The site on this type II toxin-antitoxin RelE/ParE family toxin, from a Planctomycetaceae bacterium, posed a problem of mixed chemistry. Its arginines carried positive charge, its histidines and exposed backbone offered hydrogen bonds, and tyrosine, phenylalanine and proline rings supplied nonpolar surface. A binder had to cover those rings without burying polar groups that lacked partners. The binder here was a 112-residue nanobody, numbered sequentially along its chain, as was the target. Every structure and every effect on binding came from a prediction model's assessment of the interface, and none was measured.

Target sequence: MNVEFHHEATAEVRAAVAFYEAEQVGVGRDLWDEIQATLQRTELNPDGPERVRPKLHRASVRRFPYSVIYGIRGDALWVVAVAHHSRREGYWQSRV

Starting nanobody: EVQLVESGGGLVQAGGSLRLSCVASGIDIDDRDLAWYRQPPGNERDWVATITDVNTYYADSVKGRFTVSRDNAKNTLYLQMNSLEPEDTATYYCWDDEENIWGQGTLVTVSS

The two are predicted to dock like this:
């Protein structure tokens, strides 16, 4: 299935990757790799991760304090947010 | 079946220290991302710290004062809190990221 990002989720990924890369070379790439691994696991089992809204789920990003908030639109996995643990639950609600 | 049980909270003077424990059952905490959150009276839960198999992460407000760690043999997560301030007063919760399971919480009160 295709993976599509809300534009604010894309911005969150870019900001997070840049932040960790600035802390130590290579760590931003590690974050990117873990996000991709999360998406791959989610594509294989899209209903497995916890439901946070009727049509949205939360999948954990390993090794980093982030979660992927996503839903299914058609046959696409639609990423609504890549949320840092410090963000308030549901801050992404306006994106749906 | 997964349970997290916090302990070690209490009343402490500003500048003091406490160590919180979170004993897990129904999961093995090895390689698991675990976190501490806190809920000040009348407020929403705030993230405090996350521990993964390779790194620890801290909220800016606790960085340098709090240390998260784990003892895999005891299946226990710890939060060492030093240089406590009245603003640290809250109910502290441990959280399992993968299952989205919360403990019951342990109250920390920091007096001035």

In the starting model, the binder's CDR2 loop lay against target Tyr20, Arg63, Phe64 and Pro65, while CDR3 reached target Glu50, Arg58 and His85. Framework residues met the target loop running to Arg88. Each trial altered the incumbent, meaning the best design up to that point.

## Trial 1: positions 53, 54 and 57

With tyrosine in place of Asp53, arginine in place of Val54 and tryptophan in place of Tyr57, all in CDR2, the variant was a much stronger predicted binder than the starting design and became the incumbent. Trp57 kept the old ring's packing on target Tyr20, Phe64 and Pro65 and its hydrogen bond to the Arg63 backbone. Tyr53 made no lasting contact, and Arg54 lay against target Arg63 despite their shared charge. Binder Asn55 and Asp97 gained hydrogen bonds while Tyr37 and Thr50 lost theirs, so the contacts offered no clear explanation.

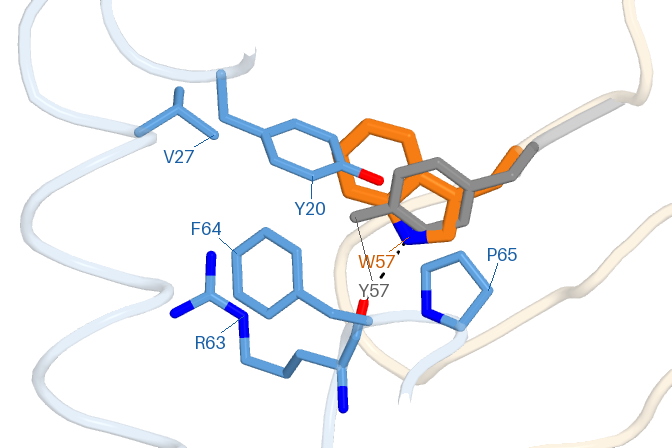
Tryptophan in place of Tyr57 beside target Tyr20, Arg63, Phe64 and Pro65, with the old side chain gray, the new one orange and target residues blue. Only one of the repeated predictions is pictured each time, with dashes for its possible hydrogen bonds; the text goes by what most predictions agree on, which may be fewer bonds.

## Trial 2: position 33

Carrying asparagine in place of Asp33 in CDR1, the modelled complex appeared more stable than the incumbent, which it succeeded. The residue's hydrogen bond moved from the backbone of target Arg63 to that of Val61, and binder Tyr37 and Thr50 recovered their bonds to target His85, although Arg54 drew away from Arg63. An amide can donate to a backbone carbonyl, as a carboxylate cannot, which may explain the better fit.

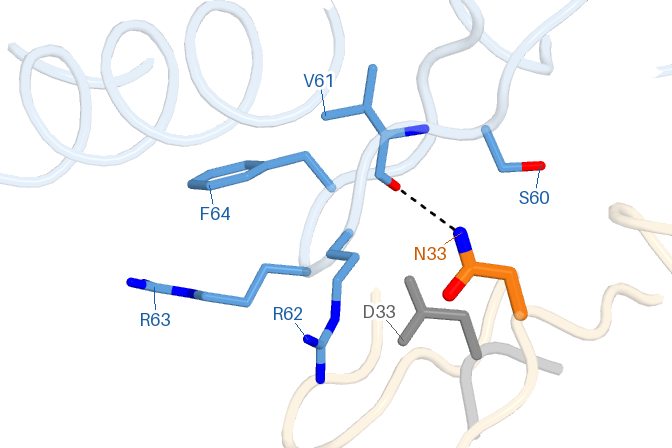
Asparagine in place of Asp33, with target residues Ser60 through Phe64.

## Trial 3: position 97

With threonine in place of Asp97 in CDR3, predicted affinity came out far behind the incumbent's. The aspartate had formed a salt bridge with target Arg58 and hydrogen bonds with Ser60 and His85; the variant could not be placed reliably on the target. Since nothing else changed, the carboxylate was probably an anchor for which a neutral hydroxyl could not substitute.

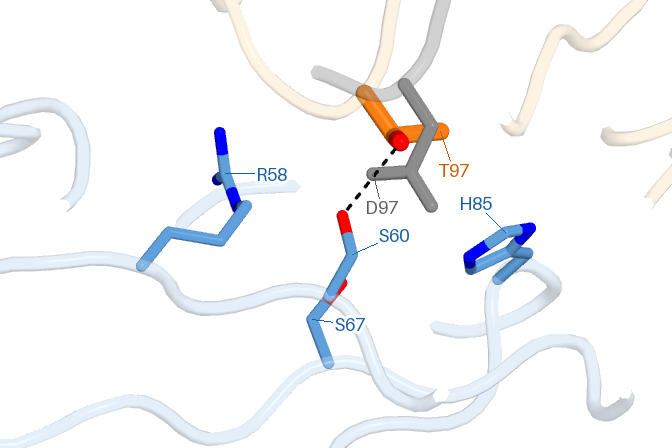
Threonine in place of Asp97, with target Arg58, Ser60 and His85.

## Trial 4: positions 50, 98 and 100

With proline in place of Thr50, threonine in place of Glu98 and arginine in place of Asn100, predicted affinity fell steeply. No dependable binding arrangement emerged. In CDR2, Thr50 had packed on target Pro65 and hydrogen-bonded to His85, a bond proline's side chain cannot make. In CDR3, Asn100 had bonded to target Glu50, while Glu98 was peripheral. The replacements could not be judged separately.

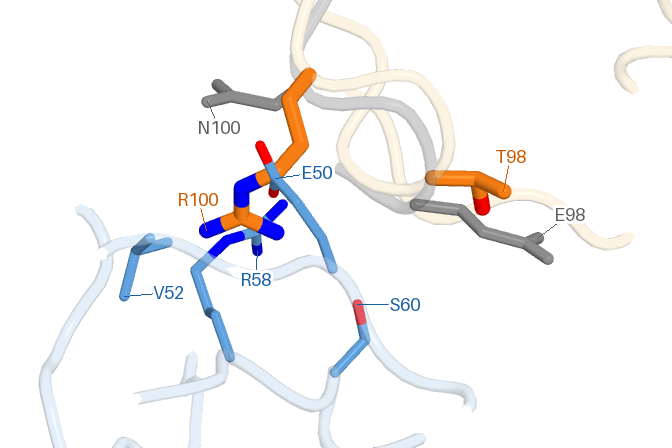
Arginine in place of Asn100 and threonine in place of Glu98, overlaid on the earlier pose near target Glu50, Arg58 and Ser60.

## Trial 5: position 98

As far as predicted binding went, aspartate in place of Glu98 was about neutral, and the incumbent stayed. The glutamate had only grazed the target, whereas the shorter acid hydrogen-bonded to target Ser60. An exposed bond competes with water, which may be why it added so little.

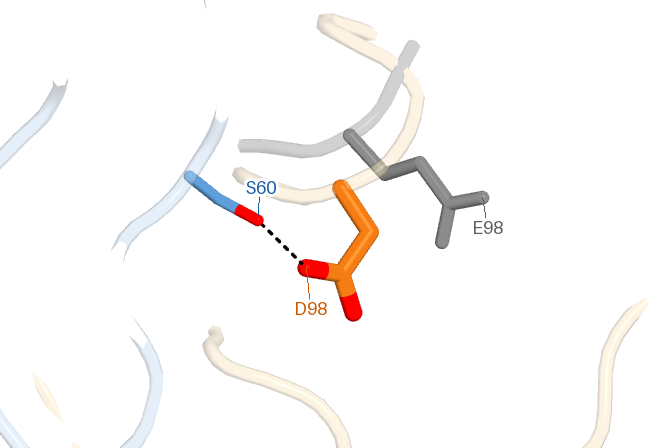
Aspartate in place of Glu98, with target Ser60.

## Trial 6: positions 55 and 57

The variant with histidine in place of Asn55 and lysine in place of Trp57 was predicted to bind far more weakly than the incumbent. Its position on the target was uncertain. Asn55 had hydrogen-bonded to target Arg63, and Trp57 had covered Tyr20, Phe64 and Pro65. Disturbing that bond or adding positive charge near Arg63 could each have contributed.

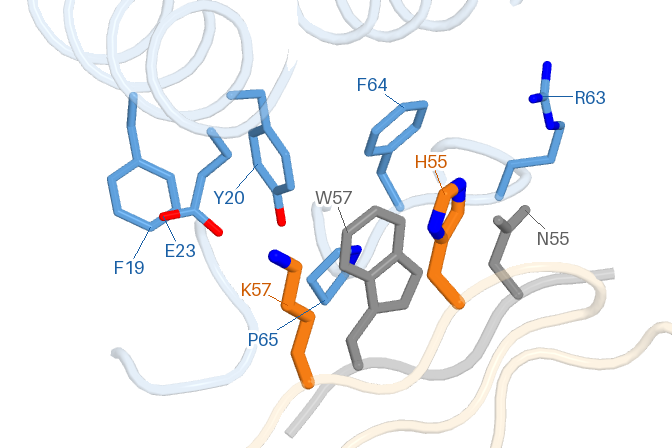
Lysine in place of Trp57 and histidine in place of Asn55, with target Tyr20, Arg63, Phe64 and Pro65.

## Trial 7: positions 55, 95 and 100

Carrying serine in place of Asn55, aspartate in place of Trp95 and glycine in place of Asn100, the computed complex appeared much less stable. No trustworthy orientation was found. Trp95 in CDR3 had rested on target Arg58 and His85, flat groups well suited to an indole ring. A small acid could hardly supply that surface, but the asparagines that bonded to target Arg63 and Glu50 were removed too.

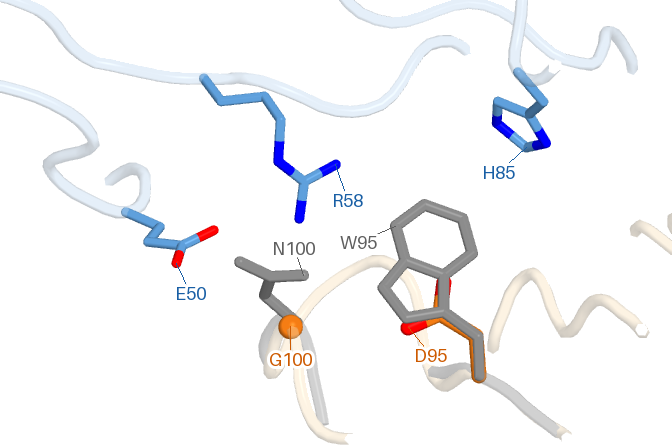
Aspartate in place of Trp95 and glycine in place of Asn100, overlaid on the earlier pose near target Glu50, Arg58 and His85.

## Trial 8: positions 33, 52 and 53

With arginine in place of Asn33, alanine in place of Thr52 and phenylalanine in place of Tyr53, expected affinity came out well behind. The model found no convincing fit. Asn33 and Thr52 had hydrogen-bonded to the backbone of target Val61 and Arg63, respectively, while Tyr53 merely brushed Arg62. Disrupted backbone recognition was a plausible cause, though no replacement was isolated.

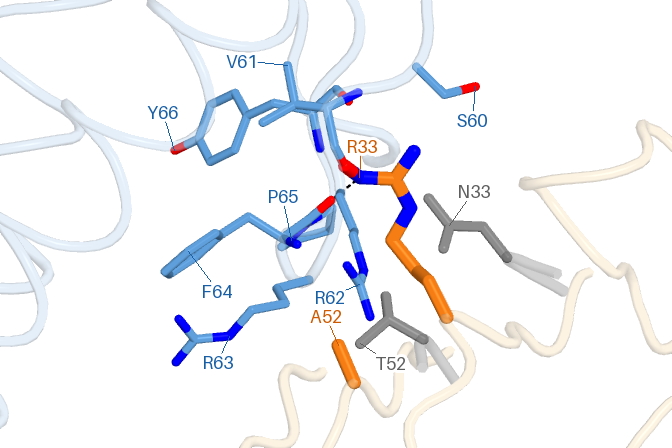
Arginine in place of Asn33 and alanine in place of Thr52, with target residues Val61 through Pro65.

## Trial 9: positions 53 and 57

With isoleucine in place of Tyr53 and glutamate in place of Trp57, predicted affinity rose sharply, and this variant became the incumbent. Ile53 packed on target Arg63, whose side chain has a nonpolar stem. Glu57 gave up the tryptophan's contacts with target Arg63 and Phe64 but still packed on Tyr20 and Pro65, and it hydrogen-bonded to Tyr20. Binder Asn33 gained a bond to the target's Phe64 backbone, Arg54 returned to Arg63, and Asp97 lost its bond to target Ser60. Closer packing and an acid near a basic surface may both have helped.

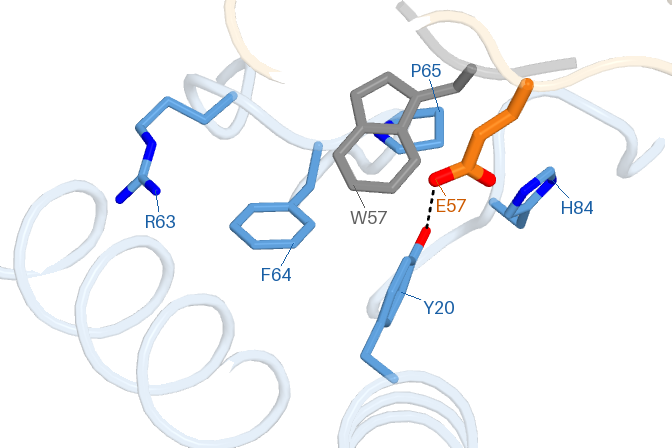
Glutamate in place of Trp57, with target Tyr20, Arg63, Phe64 and Pro65.

## Trial 10: positions 54 and 97

For predicted binding, methionine in place of Arg54 with leucine in place of Asp97 was severely detrimental. The complex could not be modelled with confidence. Arg54 had packed on target Arg63 and Phe64, a role methionine might fill, but leucine could not pair with target Arg58. As in trial 3, losing the carboxylate seemed the likelier cause.

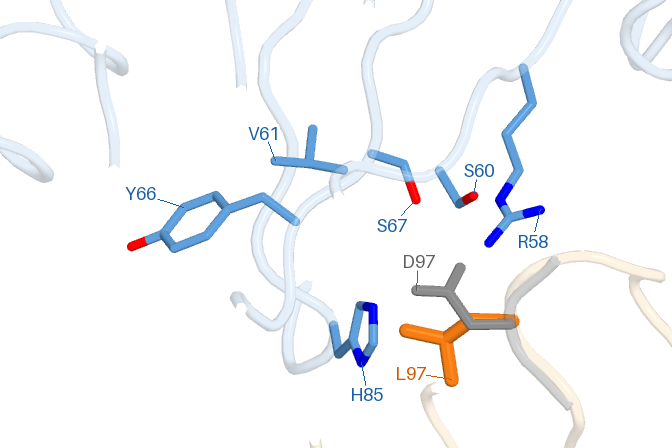
Leucine in place of Asp97, overlaid on the earlier pose near target Arg58, Ser60 and His85.

## Trial 11: positions 52, 53 and 95

The variant with tryptophan in place of Thr52, glutamine in place of Ile53 and threonine in place of Trp95 was a far weaker predicted binder. It had no well-defined placement. Thr52 and Ile53 had fitted against target Arg63, and Trp95 against Arg58 and His85. Crowding at the first patch and lost surface at the second were both possible.

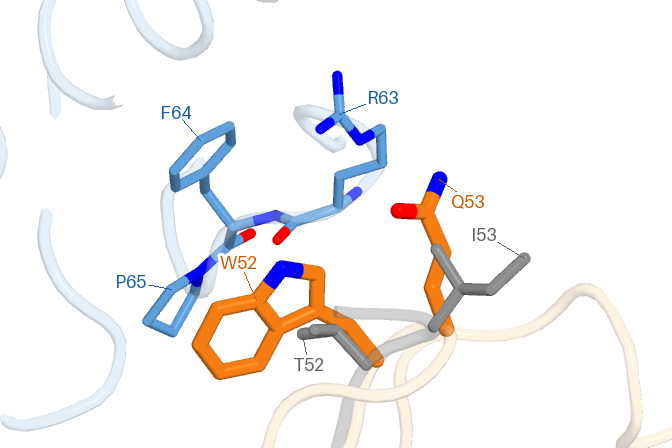
Tryptophan in place of Thr52 and glutamine in place of Ile53, overlaid on the earlier pose near target Arg63, Phe64 and Pro65.

## Trial 12: position 54

Carrying aspartate in place of Arg54, the predicted complex appeared about as stable as the incumbent, which was retained. A salt bridge with target Arg63 took over from the like-charge pairing, but packing on Arg63 and Phe64 disappeared. The gain in charge attraction may simply have offset the loss of surface.

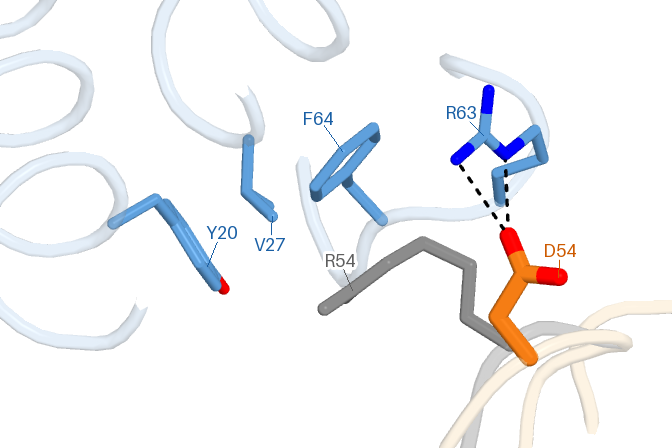
Aspartate in place of Arg54, with target Tyr20, Val27, Arg63 and Phe64.

## Trial 13: positions 54 and 99

With tryptophan in place of Arg54 and asparagine in place of Glu99, computed affinity came out behind the incumbent's. Trp54 kept contact with target Arg63 and exchanged Phe64 for Val27, while binder Glu57 gained a hydrogen bond to target His84. Position 99 in CDR3 scarcely reached target Glu50 in either form. These contacts did not account for the decline.

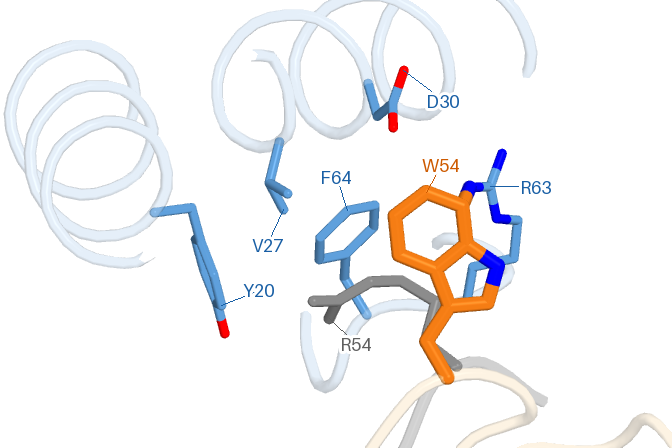
Tryptophan in place of Arg54, with target Val27, Arg63 and Phe64.

## Trial 14: positions 33, 54 and 57

With tryptophan in place of Asn33, valine in place of Arg54 and tyrosine in place of Glu57, predicted affinity fell a long way. No reliable complex resulted. Val54 and Tyr57 had both been accommodated in the starting design, so suspicion fell on the indole at position 33, where a compact amide had bonded to the backbone of target Val61 and Phe64.

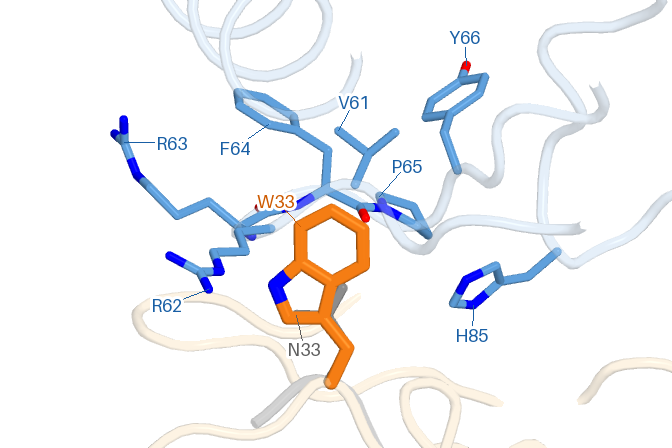
Tryptophan in place of Asn33, overlaid on the earlier pose near target Val61, Arg63 and Phe64.

## Trial 15: positions 54, 97 and 99

As far as modelled binding went, asparagine in place of Arg54, asparagine in place of Asp97 and aspartate in place of Glu99 were together strongly detrimental. The binder's placement was unresolved. Asn97 preserved the aspartate's shape but lacked the charge for a salt bridge with target Arg58. That pointed again to charge, although the other replacements may have contributed.

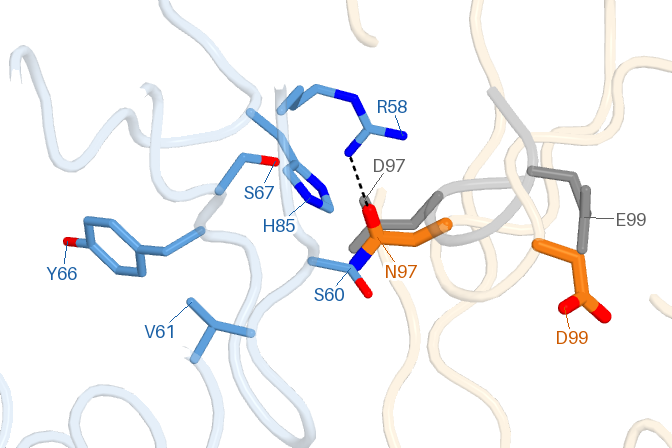
Asparagine in place of Asp97 and aspartate in place of Glu99, with target Arg58, Ser60 and His85.

## Trial 16: positions 95 and 100

The variant with threonine in place of Trp95 and methionine in place of Asn100 was expected to be a much weaker binder. It gave no credible binding geometry. Threonine offered little of the indole's surface to target Arg58 and His85, and methionine lacked the amide that had bonded to target Glu50. Either loss might have sufficed.

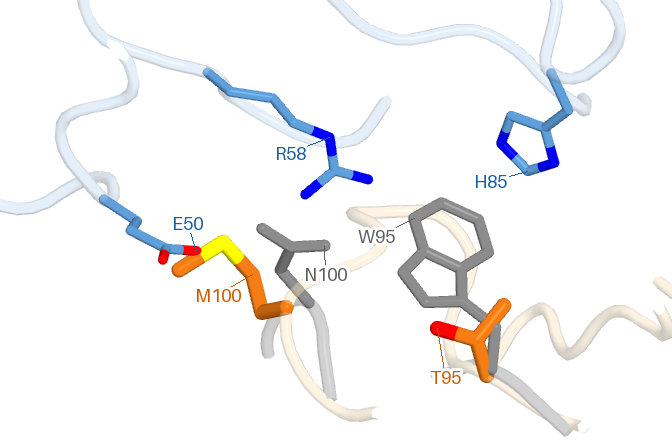
Methionine in place of Asn100 and threonine in place of Trp95, overlaid on the earlier pose near target Glu50, Arg58 and His85.

## Trial 17: positions 33 and 54

Carrying tyrosine in place of Asn33 and valine in place of Arg54, the predicted complex appeared far less stable. Its arrangement remained in doubt. As with arginine and tryptophan earlier, a large residue stood where asparagine had met the target backbone. Space there was probably limited, though none of these large residues was tested alone.

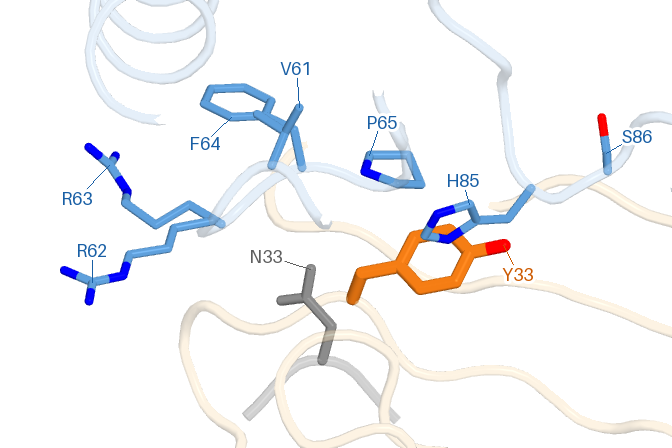
Tyrosine in place of Asn33, with target residues Val61 through Pro65 and His85.

## Trial 18: positions 57 and 97

With phenylalanine in place of Glu57 and serine in place of Asp97, predicted affinity came out far behind. Phe57 packed on target Tyr20, Arg63, Phe64 and Pro65 but could not keep the hydrogen bond to Tyr20. Ser97 retained the backbone bond to target Arg58 and bonded to Ser60, yet lost the salt bridge and the His85 contacts. Binder Ile53 and Arg54 also lost packing. Neutral hydrogen bonds and a broader ring apparently could not make up for these losses.

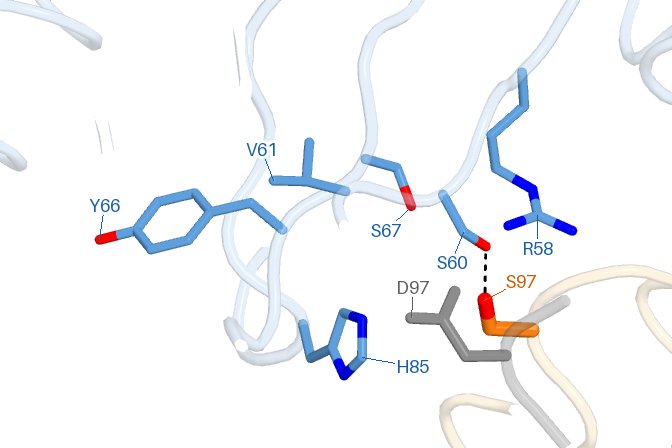
Serine in place of Asp97, with target Arg58, Ser60 and His85.

## Trial 19: positions 50, 52 and 57

With arginine in place of Thr50, tryptophan in place of Thr52 and aspartate in place of Glu57, modelled affinity fell heavily. No secure fit was obtained. The threonines had hydrogen-bonded to target His85 and the Arg63 backbone, respectively, where larger residues could have caused crowding. The shorter acid might also have fallen short of target Tyr20.

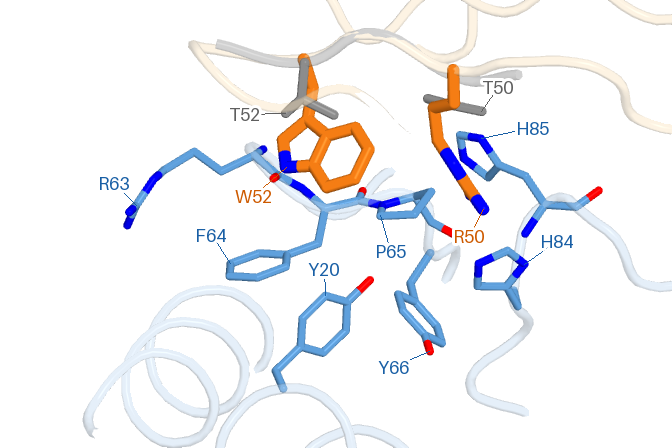
Tryptophan in place of Thr52 and arginine in place of Thr50, overlaid on the earlier pose near target Arg63, Pro65 and His85.

## The resulting design

The best design was that of trial 9, with asparagine in place of Asp33, isoleucine in place of Asp53, arginine in place of Val54 and glutamate in place of Tyr57. Its interface was modelled confidently, and it was predicted to bind far better than the starting nanobody.

Final sequence: EVQLVESGGGLVQAGGSLRLSCVASGIDIDDRNLAWYRQPPGNERDWVATITIRNTEYADSVKGRFTVSRDNAKNTLYLQMNSLEPEDTATYYCWDDEENIWGQGTLVTVSS

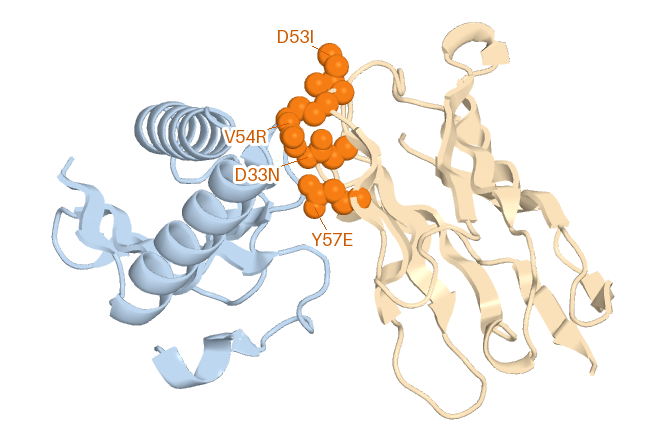
The whole final complex, with the target pale blue, the binder pale orange and side chains that differ from the start shown as orange spheres.

The predictions most clearly favored aspartate at binder position 97, paired with target Arg58, and a compact amide at position 33, facing the backbone of target Val61 and Phe64. With evidence only from combined replacements, they also favored the small hydroxyl-bearing Thr50 and Thr52 against target His85 and Arg63, the broad ring of Trp95 on target Arg58 and His85, and the amide of Asn100 beside target Glu50. Nonpolar Ile53 on target Arg63 and acidic Glu57 on target Tyr20 were favored as a pair. Position 54 accepted either charge, and position 98 either acid.

The framework was never varied, but in the model it carried the rest of the interface: Tyr37 and Trp47 met the target around His85, and Glu44 and Asp46 formed salt bridges with target Arg88. Within that setting, the predictions favored avoiding neutral residues at binder position 97, bulky ones at 33, 50 and 52, and small ones at 95.